# Substitutions in a minibinder against a Sulfolobaceae DNA-binding protein

The target is a DNA-binding protein from Sulfolobaceae.

Target sequence: MSWEKSGKEGSLLRWYDVMEAERYEYTVGPAGEQFFNGLKQNKIIGSKCSKCGRIFVPARSYCEHCFVKIENYVEINKDEAYVDSYTIIYNDDEGNKLAQPVYIALIRFPNIEGGLLCYAEGNVKVGAKAKILSFQWPLRVKVD

Starting binder: GKERYKVDAEILISFLSWSRKVMKQLRRQLDKNPNDPPAERMLREAKQQFLAFFGDDEDDEDDEDDDDQ

All structures and binding effects described here are computed, not measured.

## The binder's second helix and the target's strands

Round 1 changes binder Ser14 to Ile and Arg41 to His. Ser14 rests against target Trp137, and Arg41 forms a salt bridge with target Asp84. The variant is a poorer predicted binder, so the starting design stays. Ile14 still meets Trp137, while His41 hydrogen-bonds to Asp84 and touches target Leu106. The binder shifts, and its Gln29 loses hydrogen bonds to the target backbone. Giving up the charge pair may contribute, though neither substitution is tested alone.

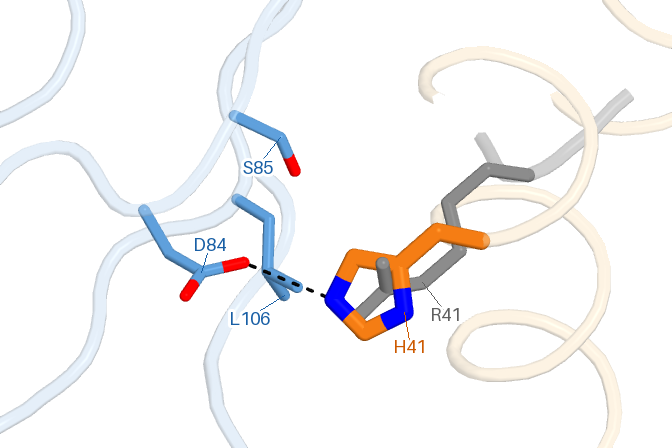
Arg41 to His near target Asp84, Ser85 and Leu106, with the old side chain gray, the new one orange and target residues blue. Dashes in these pictures mark polar contacts in a single prediction; only those that persist from model to model count as bonds in the text.

Round 2 tries Tyr5 to Asn and Met42 to Phe. Tyr5 has no steady partner, while Met42 lies across target Ser85 to Thr87 and Ile104 to Leu106. The pair is expected to enhance affinity and becomes the best design so far. Phe42 covers the same patch and also reaches target Leu117, whereas Asn5 only grazes target Glu33. Fuller nonpolar packing could help, but the binder also moves, and its Lys32 gains a hydrogen bond to target Asn91.

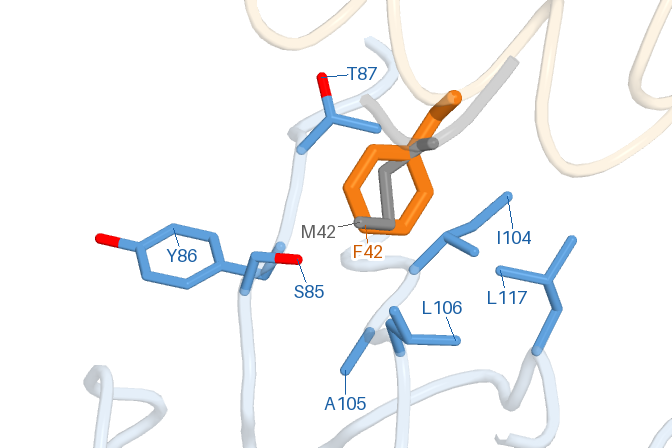
Met42 to Phe among target Tyr86, Ile104, Leu106 and Leu117.

Round 3 brings Lys32 to Arg, Phe42 to Tyr and Glu45 to Gln. Lys32 hydrogen-bonds to target Asn91 and the Gly95 backbone, and Phe42 and Glu45 both touch target Leu117. This ranks far worse and is dropped. Arg32 loses the Asn91 bond, Gln45 adds contact with target Leu106, and Tyr42 hydrogen-bonds to target Ser85 and nearby backbone. Those new bonds may not repay the cost of placing a hydroxyl in a closely packed site.

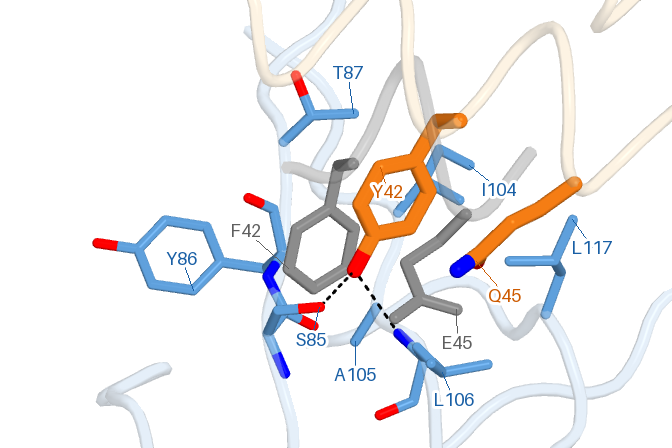
Phe42 to Tyr and Glu45 to Gln beside target Ser85, Tyr86, Leu106 and Leu117.

## The binder's first helix, Phe36 and Trp137

In round 4, Asp8 goes to Glu, Ile11 to Val and Arg27 to Phe. Asp8 pairs with target Lys40, Ile11 sits against target Phe36 and Leu39, and Arg27 has no regular contact. By the model, the result is less likely to bind, and it is not kept. Glu8 preserves the salt bridge and Phe27 finds target Glu9 and Leu12, but Val11 no longer reaches Leu39. The shorter side chain probably fills this hydrophobic spot less well.

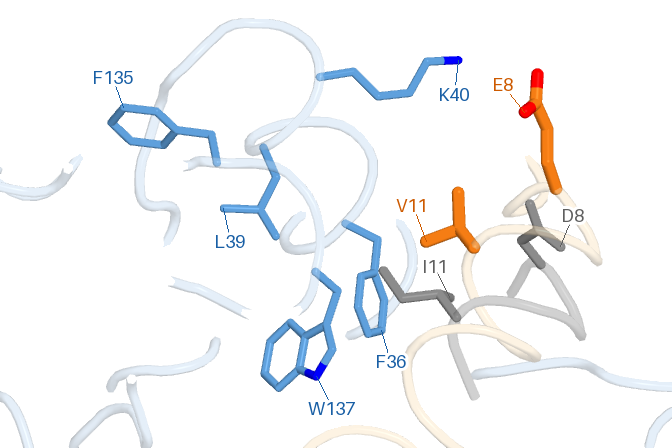
Ile11 to Val and Asp8 to Glu near target Phe36, Leu39 and Lys40.

Round 5 swaps Phe15 to Met, Trp18 to Phe and Val22 to Met. Phe15 touches target Phe36 and Trp137, and Val22 touches Ile104. Trp18 nestles among target Leu117, Tyr119, Trp137 and Pro138, hydrogen-bonding to Tyr119. The set is expected to reduce affinity and is discarded. In a shifted pose, Met15 loses Trp137, Phe18 turns to target Trp15 and Met19, and Met22 extends to Leu117 and Tyr119. Phenylalanine lacks tryptophan's ring NH and broad surface, which may explain why it leaves the site.

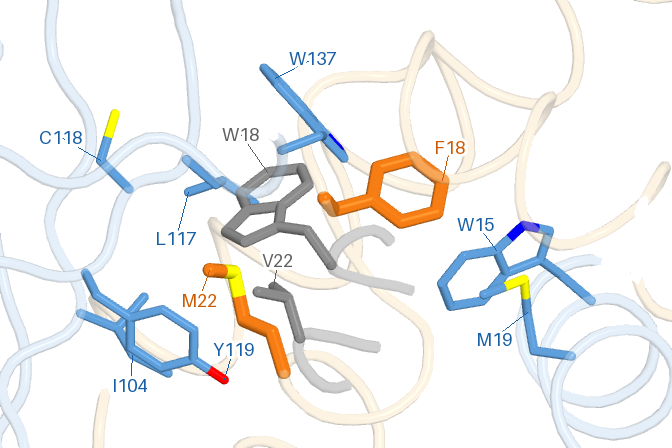
Trp18 to Phe and Val22 to Met near target Trp15, Met19, Leu117 and Tyr119, with the old binder overlaid on the new pose.

Round 6 combines Trp18 to Met, Arg27 to Gly and Lys47 to Trp. Of the old residues, only Trp18 holds the target steadily, around Tyr119 and Trp137. The variant ranks far worse and goes no further. It cannot be placed reliably on the target, so its contacts are unknown. Losing the large ring and putting flexible glycine into a helix are both plausible causes.

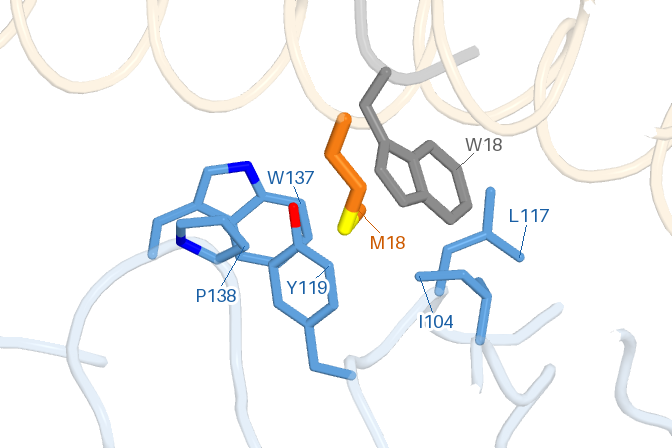
Trp18 to Met beside target Leu117, Tyr119, Trp137 and Pro138.

Round 7 makes Ile11 to Leu and Arg41 to Pro. Ile11 contacts target Phe36 and Leu39, while Arg41 bonds to target Asp84 and Ser85. This is a much poorer predicted binder and is set aside. No dependable binding position emerges. Proline is the likelier culprit, since it removes the charge and interrupts a helix's backbone hydrogen bonding.

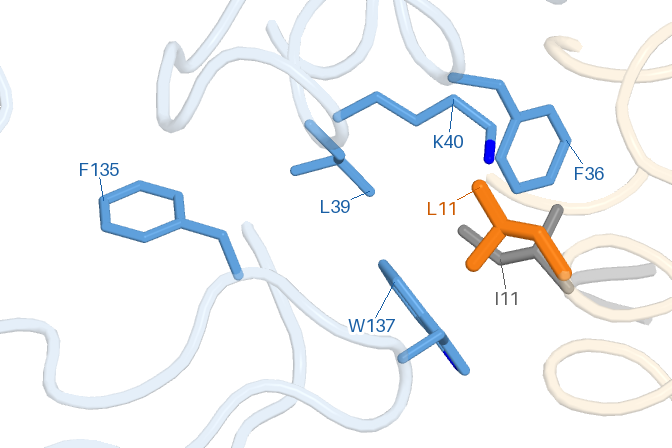
Ile11 to Leu near target Phe36, Leu39 and Trp137.

## The target's stretch from Asp84 to Gly95

Round 8 introduces Ser14 to Gly, Leu26 to His and Asp57 to Glu. Ser14 touches target Trp137, Leu26 leans on target Ile89, and Asp57 has no lasting partner. Predicted affinity falls sharply, leaving the round 2 design in place. The complex is too uncertain to read. Glycine may loosen the helix, and polar histidine is probably a poor match for Ile89.

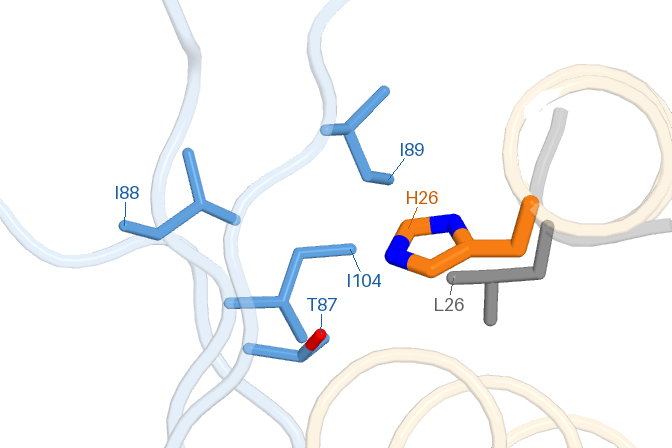
Leu26 to His near target Thr87, Ile89 and Ile104, with the variant overlaid on the earlier design's pose.

For round 9, Lys6 becomes Tyr, Arg28 becomes Lys and Ala39 becomes Asn. Lys6 brushes target Tyr26 and Asn37, Arg28 hydrogen-bonds to the target's Asp93 backbone, and the Ala39 backbone bonds to target Thr87. The model finds this far less likely to bind, so it is dropped. With no trustworthy pose, reasons are guesses: lysine may not reproduce arginine's bonding geometry, or asparagine may crowd Thr87.

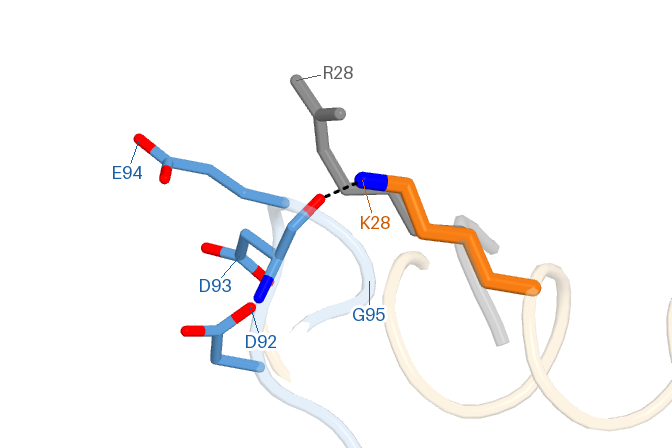
Arg28 to Lys beside target Asp92, Asp93, Glu94 and Gly95.

Round 10 takes Asn5 to Tyr, Gln29 to Arg and Phe42 to Ser. Asn5 skims target Glu33, Gln29 hydrogen-bonds to the backbone of target Ile88 and Tyr90, and Phe42 covers the patch around Leu106. The combination ranks far worse and is not retained. The model cannot settle on an arrangement. Serine would leave much of that patch uncovered, and arginine cannot both donate and accept hydrogen bonds as glutamine's amide does.

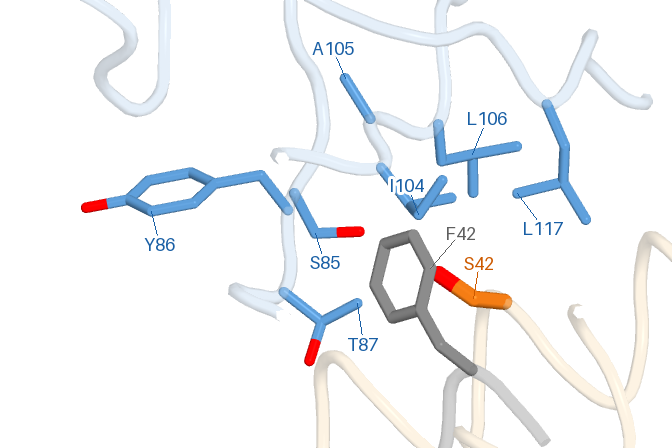
Phe42 to Ser among target Tyr86, Ile104, Leu106 and Leu117.

Round 11 tests Val22 to Gln, Lys32 to Tyr and Arg41 to Met. Their existing partners on the target are Ile104 for Val22, Asn91 and Gly95 for Lys32, and Asp84 and Ser85 for Arg41. The changes are expected to reduce affinity and are left behind. Gln22 keeps Ile104, Tyr32 merely rests on Asn91, and Met41 hardly reaches Asp84. Binder Trp18 also loses its bond to target Tyr119 as the pose moves. These lost polar links are a likely cost.

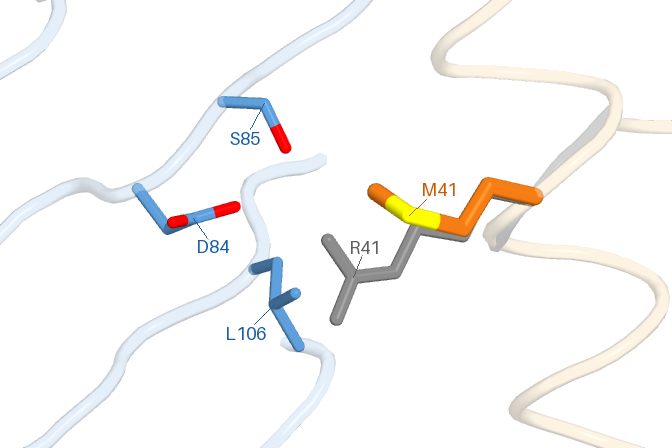
Arg41 to Met near target Asp84, Ser85 and Leu106, with the old binder overlaid on the new pose.

## The target's Leu117 backbone and Asp93

Round 12 applies Ile13 to Leu, Gln49 to Met and Glu61 to Asp. Only Gln49 has steady contacts, touching target Leu117 and Trp137 and hydrogen-bonding to the Leu117 backbone. The variant is a poorer predicted binder and is discarded. Met49 keeps the packing without the hydrogen bond, while the other two positions remain unengaged. This suggests that the amide matters beyond the space it fills.

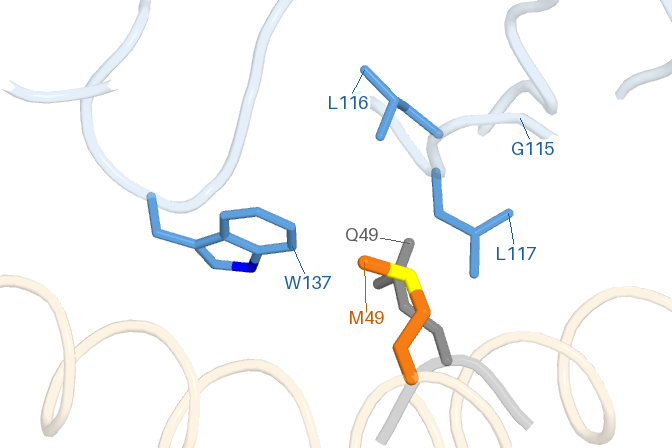
Gln49 to Met beside target Leu116, Leu117 and Trp137.

Round 13 changes Phe15 to Met, Gln25 to Gly and Gln49 to Gly. Phe15 meets target Phe36 and Trp137, and the glutamines bond to the backbone of target Asn91 and Leu117, respectively. Binding is much less likely by the model, so nothing carries forward. Met15 keeps both aromatic partners this time, but the glycines barely reach the target. Losing both amides and weakening both helices probably accounts for much of the drop.

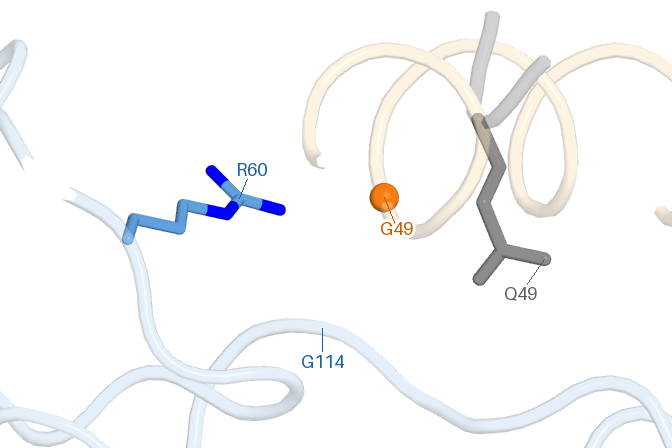
Gln49 to Gly near target Arg60 and Gly114, with the old binder overlaid on the new pose.

In round 14 the substitutions are Lys21 to Glu, Arg27 to Ala and Glu61 to Asp. Lys21 lies against target Asp93, and the others have no consistent partner. This ranks far worse, and round 2 remains the best design so far. Glu21 now puts a negative charge next to Asp93, while Ala27 and Asp61 make no steady contact. Repulsion from this acidic loop is the most direct explanation.

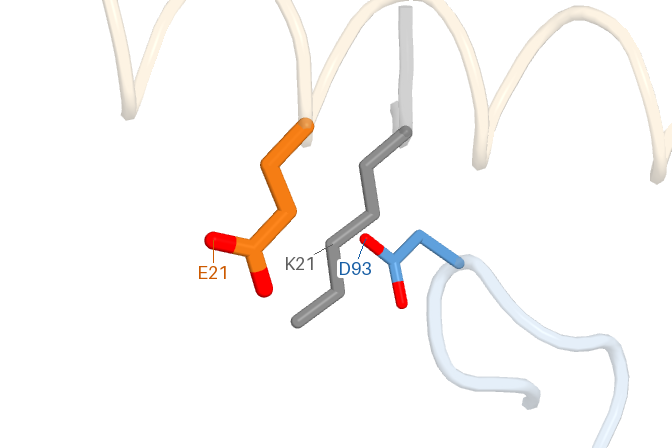
Lys21 to Glu next to target Asp93.

## Contacts along both binder helices

Round 15 makes Ile13 to Arg, Phe42 to Met and Phe53 to Ile. Ile13 is unengaged, Phe42 covers the patch around target Leu106, and Phe53 touches target Gly32, Phe35, Phe36 and Pro58. The trio is a better predicted binder and becomes the best design so far. Met42 gives up target Leu117, Ile53 trades Gly32 for Val28, and Arg13 finds no steady partner. The contacts do not clearly explain the gain, but both Met and Phe appear workable at position 42.

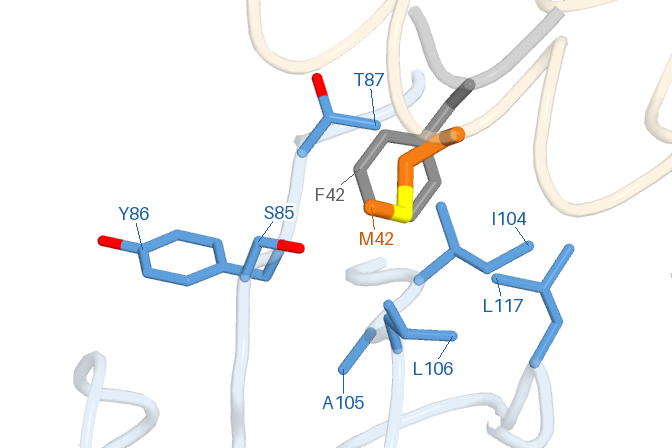
Phe42 to Met among target Tyr86, Ile104, Leu106 and Leu117.

Round 16 tries Arg4 to Tyr and Arg13 to Asp. Arg4 just grazes target Glu33, and Arg13 has no regular contact. The variant ranks about the same, so the round 15 design stays. Tyr4 also grazes Glu33, and Asp13 forms a salt bridge with target Arg23. An exposed charge pair may add little because water competes for both partners.

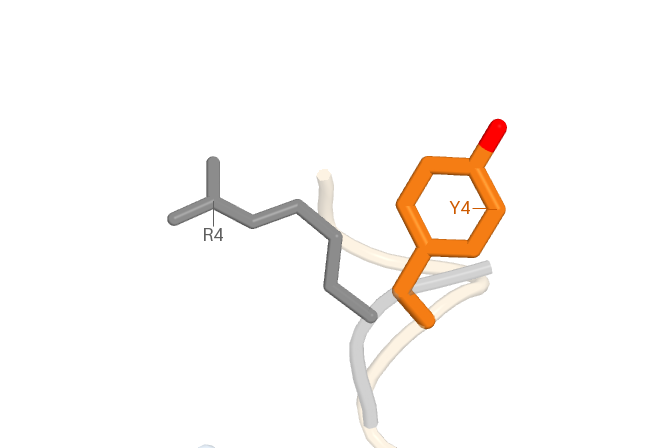
Arg4 to Tyr, with no target residue close enough to be drawn.

Round 17 brings Ser14 to Ala, Glu45 to Gln and Ala52 to Thr. Ser14 touches target Trp137, Glu45 lies on target Leu106 and Leu117, and Ala52 brushes target Pro58 to Arg60. Together they are expected to enhance affinity, giving a new best design so far. Gln45 and Thr52 keep the same partners, Ala14 touches Trp137 more lightly, and binder Met42 and Gln49 now pack against Leu117. Alanine favors helices, and a neutral amide may suit the leucines better than a charge. Gln45 also appeared in round 3, however, so it guarantees nothing by itself.

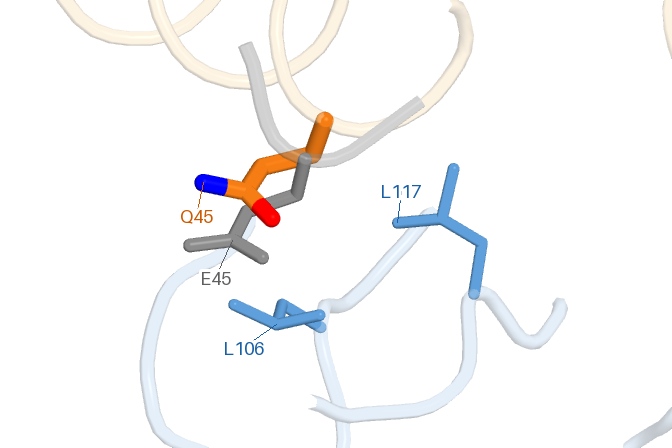
Glu45 to Gln against target Leu106 and Leu117.

Round 18 changes Lys21 to Ala and Gln25 to His. Both touch target Asp93, and Gln25 also contacts Ile89 and Asp92 and bonds to the Asn91 backbone. The pair is a much poorer predicted binder and is dropped. Ala21 loses contact, His25 bonds to target Thr87 instead, and binder Lys24 and Arg28 lose interactions with Asp93. The helix seems to slip away from the acidic loop.

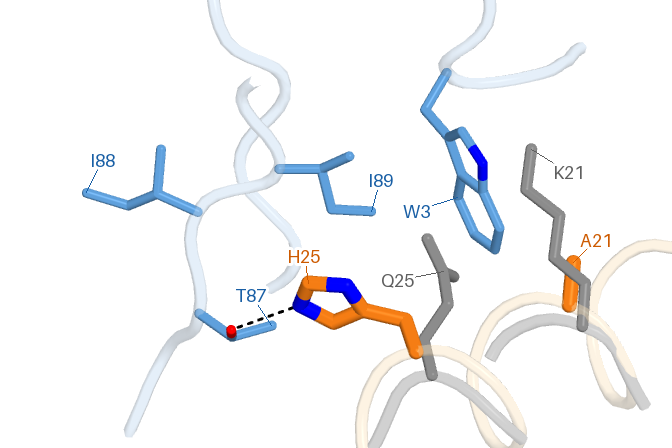
Gln25 to His and Lys21 to Ala near target Thr87, Ile88 and Ile89, with the old binder overlaid on the new pose.

## The whole interface

The best design overall comes from round 17. It ranks far better than the start and has a confidently predicted interface. It carries Tyr5 to Asn, Ile13 to Arg, Ser14 to Ala, Glu45 to Gln, Ala52 to Thr and Phe53 to Ile, with position 42 back at Met.

Final binder: GKERNKVDAEILRAFLSWSRKVMKQLRRQLDKNPNDPPAERMLRQAKQQFLTIFGDDEDDEDDEDDDDQ

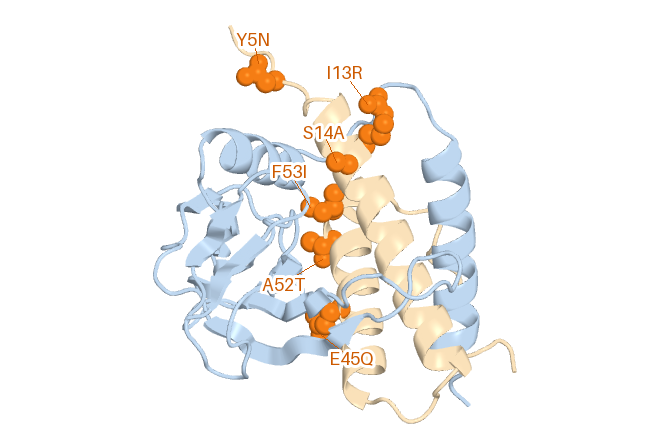
The final complex, with the target pale blue, the binder pale orange and side chains that differ from the start as orange spheres.

Because substitutions came in groups, preferences at single positions are inferences. The predictions favor hydrophobic coverage: binder Ile11 and Phe15 on target Phe36, Trp18 between target Tyr119 and Trp137, Leu26 on target Ile89, and Met or Phe at 42 across the target's strands. The best design also has Ile53 beside target Pro58 and neutral Gln45 against target Leu106 and Leu117.

Among polar contacts, the predictions favor glutamines at binder positions 25, 29 and 49 to bond with the target backbone, Arg41 opposite target Asp84, and Lys21 and Arg28 along the target's Asp93 loop. They argue against an acid facing that loop, a hydroxyl-bearing residue at 42, a smaller side chain at 18, and glycine or proline within the binder's helices.